# Designing a minibinder for methylated-DNA--[protein]-cysteine S-methyltransferase

The target is methylated-DNA--[protein]-cysteine S-methyltransferase.

Target sequence: MSLTASTIDTPVGPFTAIAENDVLVSAGFRATPAEQREQLDPRRRSMPMTVVDDLGPITTALRGYFAGDVTALDTIEVDQPGGAFRTAAWKAMRAVPPGETITYGELAALAGTPGAGQAAGTACSQNRIALVVPCHRIVRTGGGLGGYFYGLDMKRRLLAHERGEGELA

Starting binder: MQLEYFRQLTPDQLRRFARVAGEPPGHSLAEAAEQIARFWRRAGPEFAPLADAFDELAEELRR

In silico complex, binder last:
């Protein structure tokens, strides 16, 4: 019953992933495992954590994504506990293909609560597993980006990368 | 769960979501809704009410 964590260098800065038994439970554009620990769900915050050089298939997939294999993350198993709507919304986010977007209203409808665009926005802001649970693919009606925990420049760069249109660095 | 709210999804959005759920193109709208329902059933038993809602949408699309 322990966590493992690894930080990789990416063209947009360090990225830290935390896993339990080969399941990704937190990830973000953070420089250290200690910082990323703050994004763990409450059940995991007190668990022992070992820093390792590599999380095997998880870090292989992450490196593949940044190298241009934008579907590499699809195989990563995740566990992100939450209420019924948020867990559905996070699951539905993973259905949005790289380089594509849906609106907050569309996410809410797909996750079973049509008309709840604000709740969909909250699901995005509460996402503990950046990139792999792709809240950067959720945007406003009319084309505006909305928000992103790591800033709108990062959101824009990730979408362009997934479309083959931009340099991450 | 109110079926009329799912009508906010356009036919193109519904087909796009069904493709993400793993089905090849060319399926009817009813089949697209059924594939989203299967996506939710595969996602886990806690999502069964969602799967049921999309099956109901599929039935409506067949009428």
């Amino acid at each position: 019953m322990s966590l493992t964590a690894s930080t990789i260098d990416t063209p947009v800065g360090p990225f830290t992933a935390i896993a339990e038994n080969d399941v990704l439970v937190s990830a973000g554009f953070r420089a250290t495992p200690a910082e990323q620990r703050e994004q763990l769900d409450p059940r995991r915050r007190s668990m022992p954590m070992t820093v390792v050089d590599d999380l095997g298939p998880i870090t292989t997939a992450l490196r593949g994504y940044f190298a241009g294999d934008v579907t590499a993350l699809d195989t990563i198993e995740v566990d992100q506990p939450g209420g019924a709507f948020r867990t559905a919304a996070w699951k539905a986010m993973r259905a949005v293909p790289p380089g594509e977007t849906i609106t907050y209203g569309e996410l809410a409808a797909l996750a079973g609560t049509p008309g709840a665009g604000q709740a969909a926005g909250t699901a995005c802001s509460q996402n503990r597993i950046a990139l792999v649970v792709p809240c950067h693919r959720i945007v406003r009606t009319g084309g505006g980006l909305g928000g992103y925990f790591y800033g709108l420049d990062m959101k824009r760069r990730l979408l362009a990368h997934e479309r083959g249109e931009g340099e991450l660095a | 769960m109110q079926l009329e709210y799912f009508r906010q999804l356009t036919p193109d959005q519904l087909r796009r979501f069904a493709r993400v759920a793993g089905e090849p193109p060319g399926h009817s709208l009813a089949e697209a809704a059924e594939q989203i329902a299967r996506f939710w059933r595969r996602a886990g038993p806690e999502f069964a009410p969602l799967a049921d809602a999309f099956d109901e949408l599929a039935e409506e699309l067949r009428r």

Every structure and binding verdict here comes from computation, not measurement.

## The binder's aromatic residues and their neighbours

Q: Is there any predicted binding penalty from the binder edits Q8R, W40F and L50V?

A: Yes, a penalty. In the starting design, W40 lies against target A88, K91, A92 and L110, L50 meets target A111, and Q8 has no lasting contact. The variant cannot be placed reliably on the target, so its contacts are unknown.

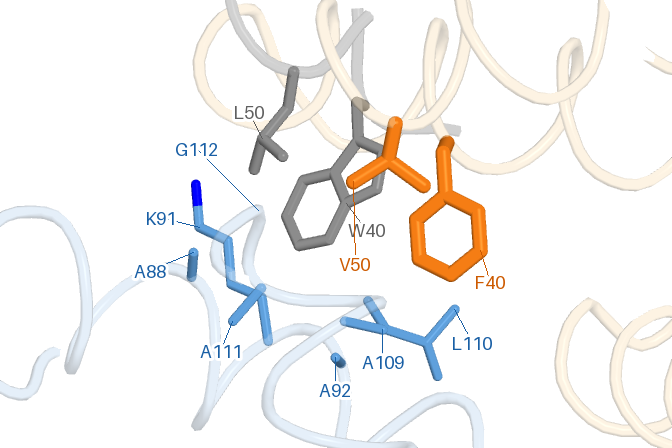
W40F and L50V near target A88, K91, L110 and A111, with old side chains gray, new ones orange and target residues blue. Throughout, dashed lines are the polar contacts of just the one model drawn; the text goes by what most predictions agree on, which may be fewer bonds.

Q: How does the W40S and F54Q variant stack up against the best design so far, still the starting one?

A: Far behind it in predicted binding, with no dependable pose. Binder F54 only grazes target A109 and L110, while W40 is well packed. Replacing both rings with polar groups probably removes too much nonpolar surface.

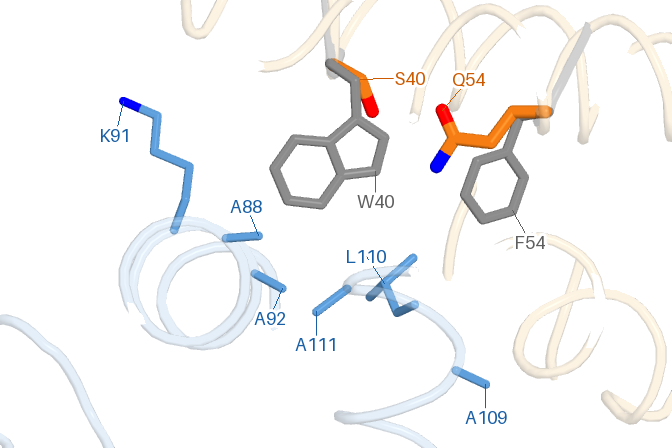
W40S and F54Q, laid onto the earlier design's pose, near target A88, K91, A109 and L110.

Q: Are Q13H, F17N and F47I a help, a hindrance, or neither for binding?

A: A hindrance, the prediction says. Beforehand, binder F17 rests on target E106 and L110, F47 covers target T87 and A88, and Q13 brushes target E106. The new placement is uncertain; losing the two rings is a plausible cause.

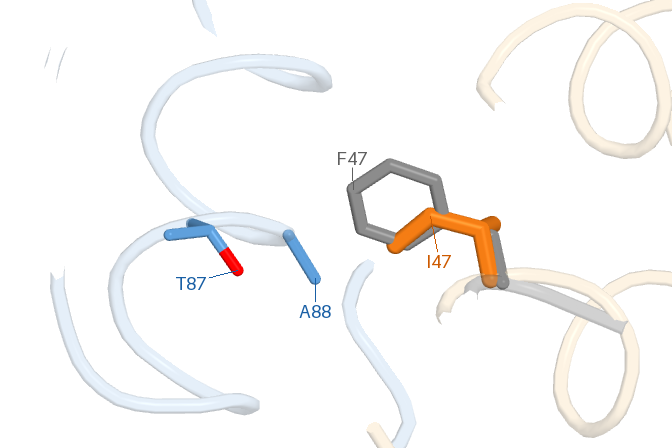
F47I, overlaid on the earlier pose, beside target T87 and A88.

Q: After L9E, F17D and F47M, how well is this binder expected to bind?

A: Probably far less well, and no clear pose emerges. Binder L9 originally just reaches target A109. An aspartate replacing F17 would put negative charge beside the target's acidic E106 and nonpolar L110, a likely mismatch, though the other edits may contribute.

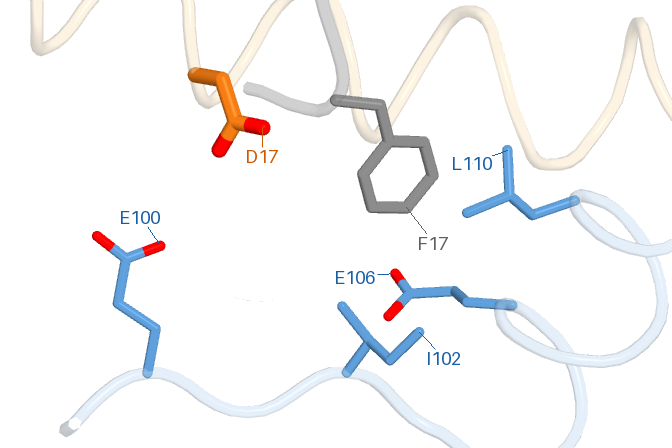
F17D, overlaid on the earlier pose, near target E100, I102, E106 and L110.

Q: Would the Q13Y and W40F variant be a stronger or a weaker candidate for binding?

A: Much weaker, it seems from the prediction. One edit enlarges a residue skimming target E106, and the other shrinks the ring against target A88, K91, A92 and L110. No trustworthy pose shows what either does.

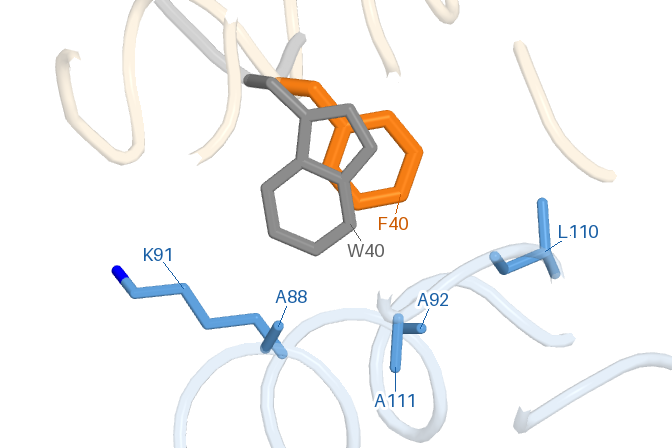
W40F beside target A88, K91, A92 and L110.

Q: Any binding penalty from W40F alone?

A: Yes, a large predicted one, and the binder's placement again becomes uncertain. Being aromatic is not enough here: tryptophan's larger double ring probably spans the gap between the target helices carrying A88 and L110 better than phenylalanine can.

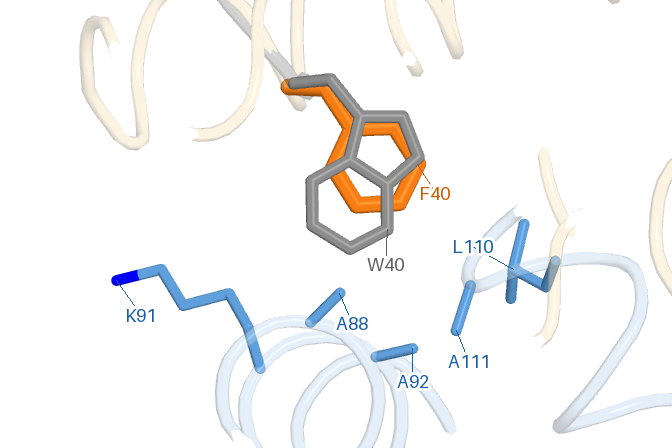
W40F, overlaid on the earlier pose, among target A88, K91, A92, L110 and A111.

## Around target A111, G112 and P114

Q: How does the Y5F and L50Y variant compare with the best design so far?

A: Behind it in modelled binding, so the starting design stays. Binder F5 keeps Y5's contact with target P114. Y50 keeps L50's contact with target A111, hydrogen-bonds to its backbone and also reaches target A88. These added contacts do not explain the setback.

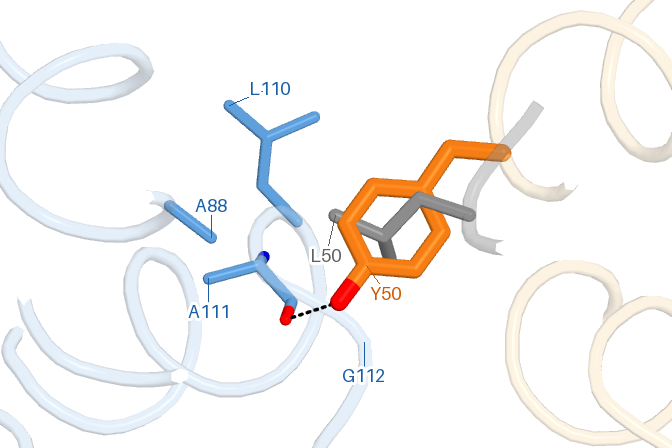
L50Y near target A88, L110, A111 and G112.

Q: What is the verdict on A43S and L50I: a help, a hindrance, or neither?

A: A help to predicted binding, and both edits carry forward. Binder S43 meets target K91 as alanine does. I50 adds target G112 to leucine's contact with A111, and binder W40 now reaches A111 too. Isoleucine's branching may fit more snugly, but neither edit is tested alone.

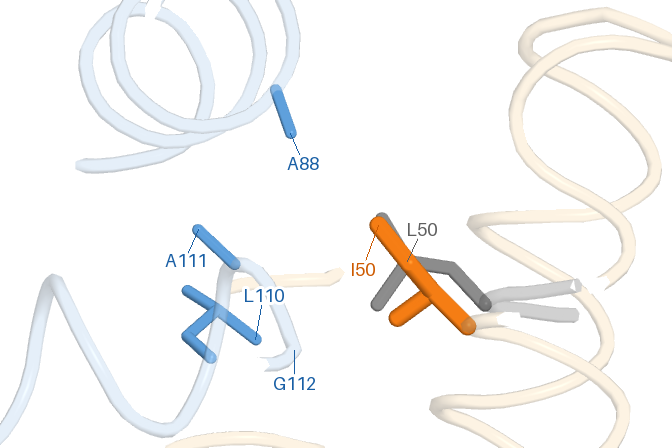
L50I beside target A111 and G112.

Q: After Q2L, how well is the binder expected to bind?

A: Probably less well than before, so the edit is dropped. Binder L2 settles against target G112, which Q2 hardly reaches, and F39 gains contact with target K91. However, binder F6 loses G112, so the leucine may merely displace a useful neighbour.

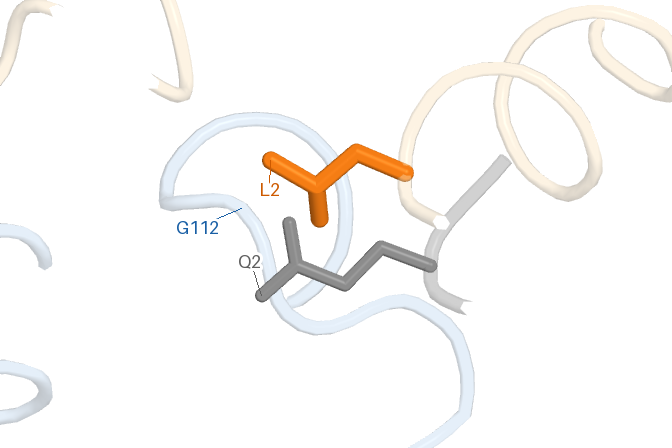
Q2L next to target G112.

## The binder's first two helices

Q: Would Y5I with V20L make a stronger or a weaker candidate?

A: Stronger, by prediction, and this becomes the best design so far. Binder I5 keeps the contact with target P114. Position 20 shifts from target A95 and V96 to P97, while binder R16 leaves target I102. The contacts offer no clear reason for the gain.

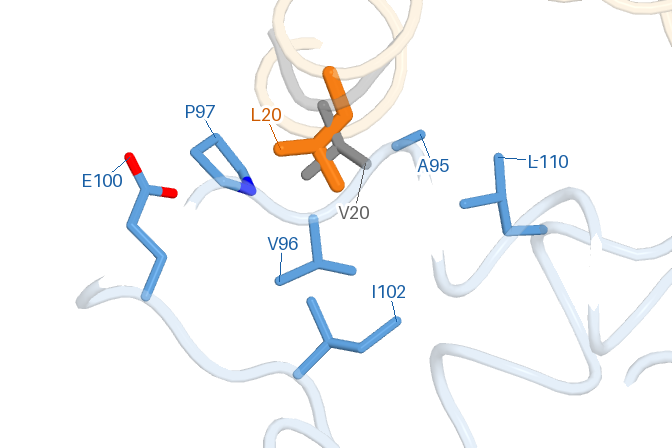
V20L near target A95, V96 and P97.

Q: Any binding penalty from L20V and I50L?

A: Yes, a large computed one, and neither edit is kept. Binder V20 returns from target P97 to A95 and V96. L50 touches target A111 and G112 as I50 does, but binder W40 loses A111. Shape at position 50 may matter, although the two edits cannot be separated here.

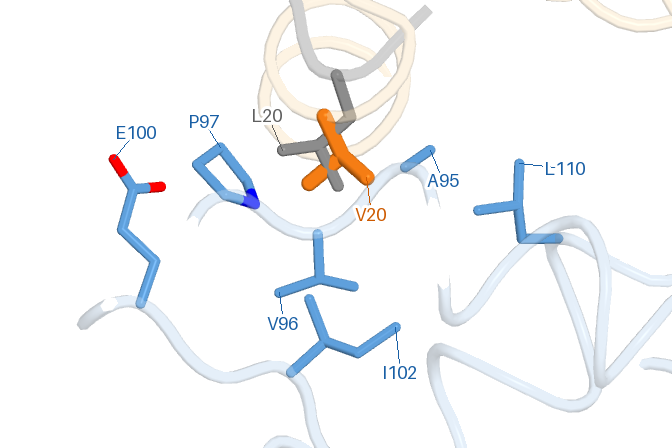
L20V near target A95, V96 and P97.

Q: How does the Q2L, L14R and L20V variant stack up against the best design so far?

A: Ahead of it in predicted binding, and all three edits carry forward. Binder L2 gains target A109 and P114, V20 trades target P97 for V96 and L110, and position 14 makes no consistent contact either way. Binder R16 regains target I102, and R19 reaches target P97 and E100. Lost are binder F6's contact with target P114, F17's with target A109, and R16's hydrogen bond to the target T101 backbone. Q2L and L20V each appear in earlier setbacks, so their value may depend on the surrounding sequence.

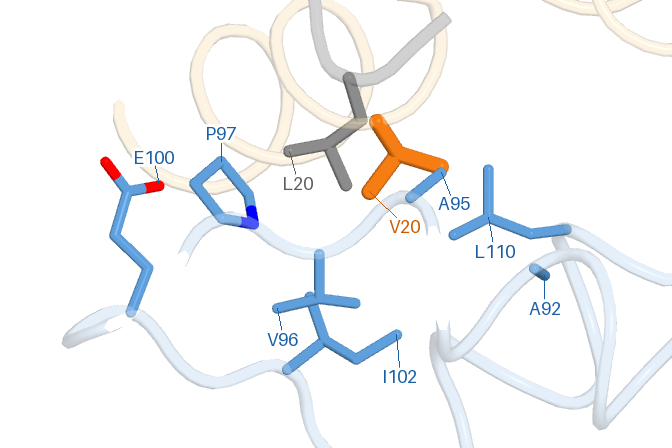
L20V among target V96, P97, I102 and L110.

Q: Is I5Y a help, a hindrance, or neither?

A: A help to modelled binding, and it is kept. Both side chains lie against target A109 and P114, but a flat aromatic ring may suit the proline better. Meanwhile, binder L2 moves from target A109 to G112, and V20 adds target A95.

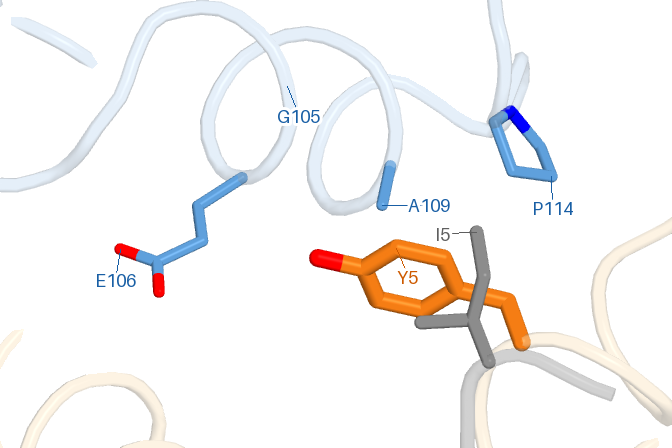
I5Y beside target A109 and P114.

## Around target E106, L110 and A111

Q: After R16E and I50E, how well is the binder expected to bind?

A: Probably far less well, with no reliable pose, and both edits are dropped. Binder R16 rests on target I102 and forms a salt bridge with target E106, which glutamate would likely repel. I50E also puts charge where isoleucine covers the target's nonpolar A111. Either could be responsible.

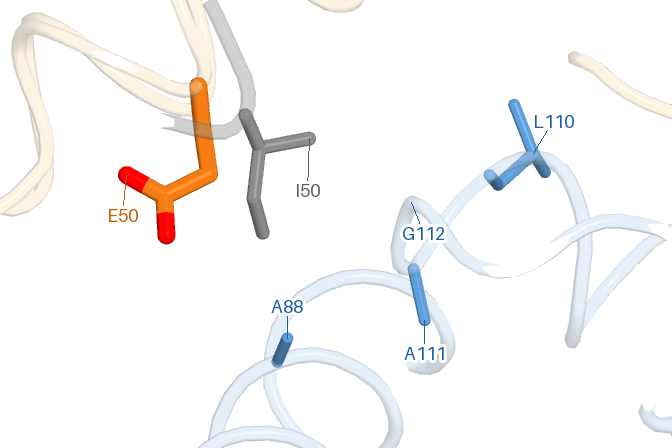
I50E near target L110, A111 and G112.

Q: Would the V20S variant be a stronger or a weaker candidate?

A: Much weaker in predicted binding, so valine stays. Binder V20 nestles against target A95, V96 and L110, whereas serine only skims them. Binder F17 gains target A109, and F54 loses target G112. A small polar side chain probably leaves this nonpolar patch underfilled.

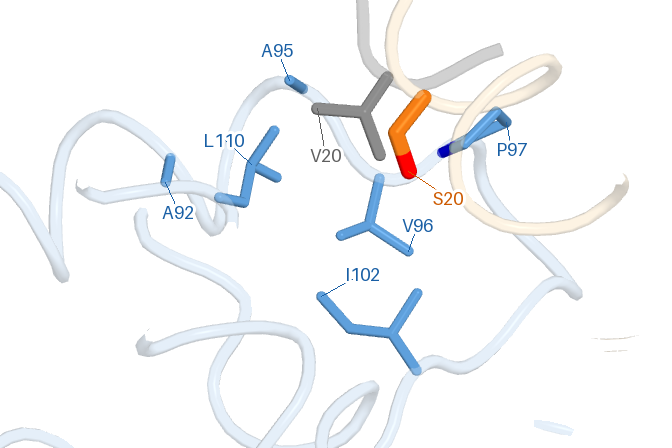
V20S among target A95, V96, P97 and L110.

Q: Any binding penalty from F17V and W40F?

A: Yes, a large predicted one, and the best design so far stands. Binder V17 keeps target L110 but loses E106. F40 keeps target A88, K91 and L110, but loses A92 and the hydrogen bond to L110's backbone, since it lacks tryptophan's ring NH. Binder R16 gains packing against target E106, while Q13 loses its hydrogen bond there and F54 leaves target G112. The result agrees with W40F alone, leaving F17V's share unknown.

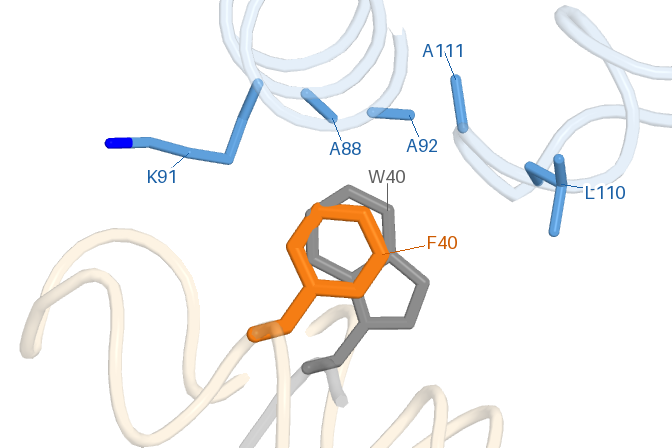
W40F near target A88, K91, A92 and L110.

## The whole interface

The best design overall is the I5Y variant, predicted to bind far better than the start. Its net edits are Q2L, L14R, A43S and L50I, with Y5 and V20 restored.

Final binder: MLLEYFRQLTPDQRRRFARVAGEPPGHSLAEAAEQIARFWRRSGPEFAPIADAFDELAEELRR

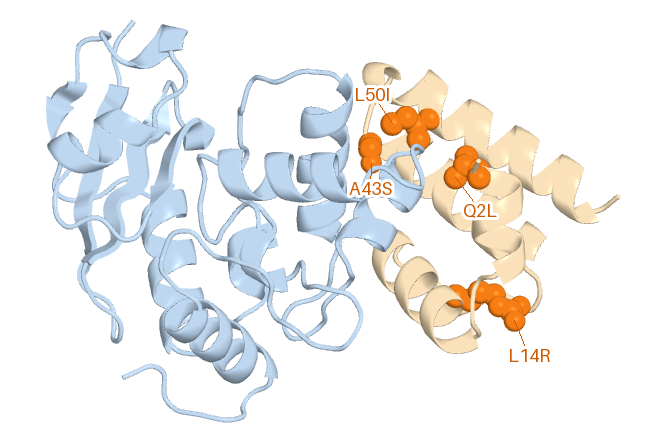
The final complex, with the target pale blue, the binder pale orange and side chains that differ from the start as orange spheres.

The predictions favor a binder that covers the target's nonpolar surface around A88, A92, A95 and L110. Single edits give the clearest evidence: tryptophan at binder position 40, offering breadth and a hydrogen bond to the target backbone; a nonpolar residue at 20, where valine and leucine both appear in improved designs; and tyrosine over isoleucine at 5, against target P114.

With less certainty, they favor phenylalanines at binder positions 17, 47 and 54 and isoleucine at 50, while leucine at 2 appears in an improvement only alongside other edits. In the final model, binder F39 and S43 also meet target K91, and polar residues complement the target's acids: binder Q13 and R16 pair with E106, and binder R19 with E100.

The predictions disfavor shrinking binder W40 or putting serine at 20. Combined edits also caution against acidic residues at binder positions 16, 17 and 50, and against tyrosine at 50, despite its extra contacts.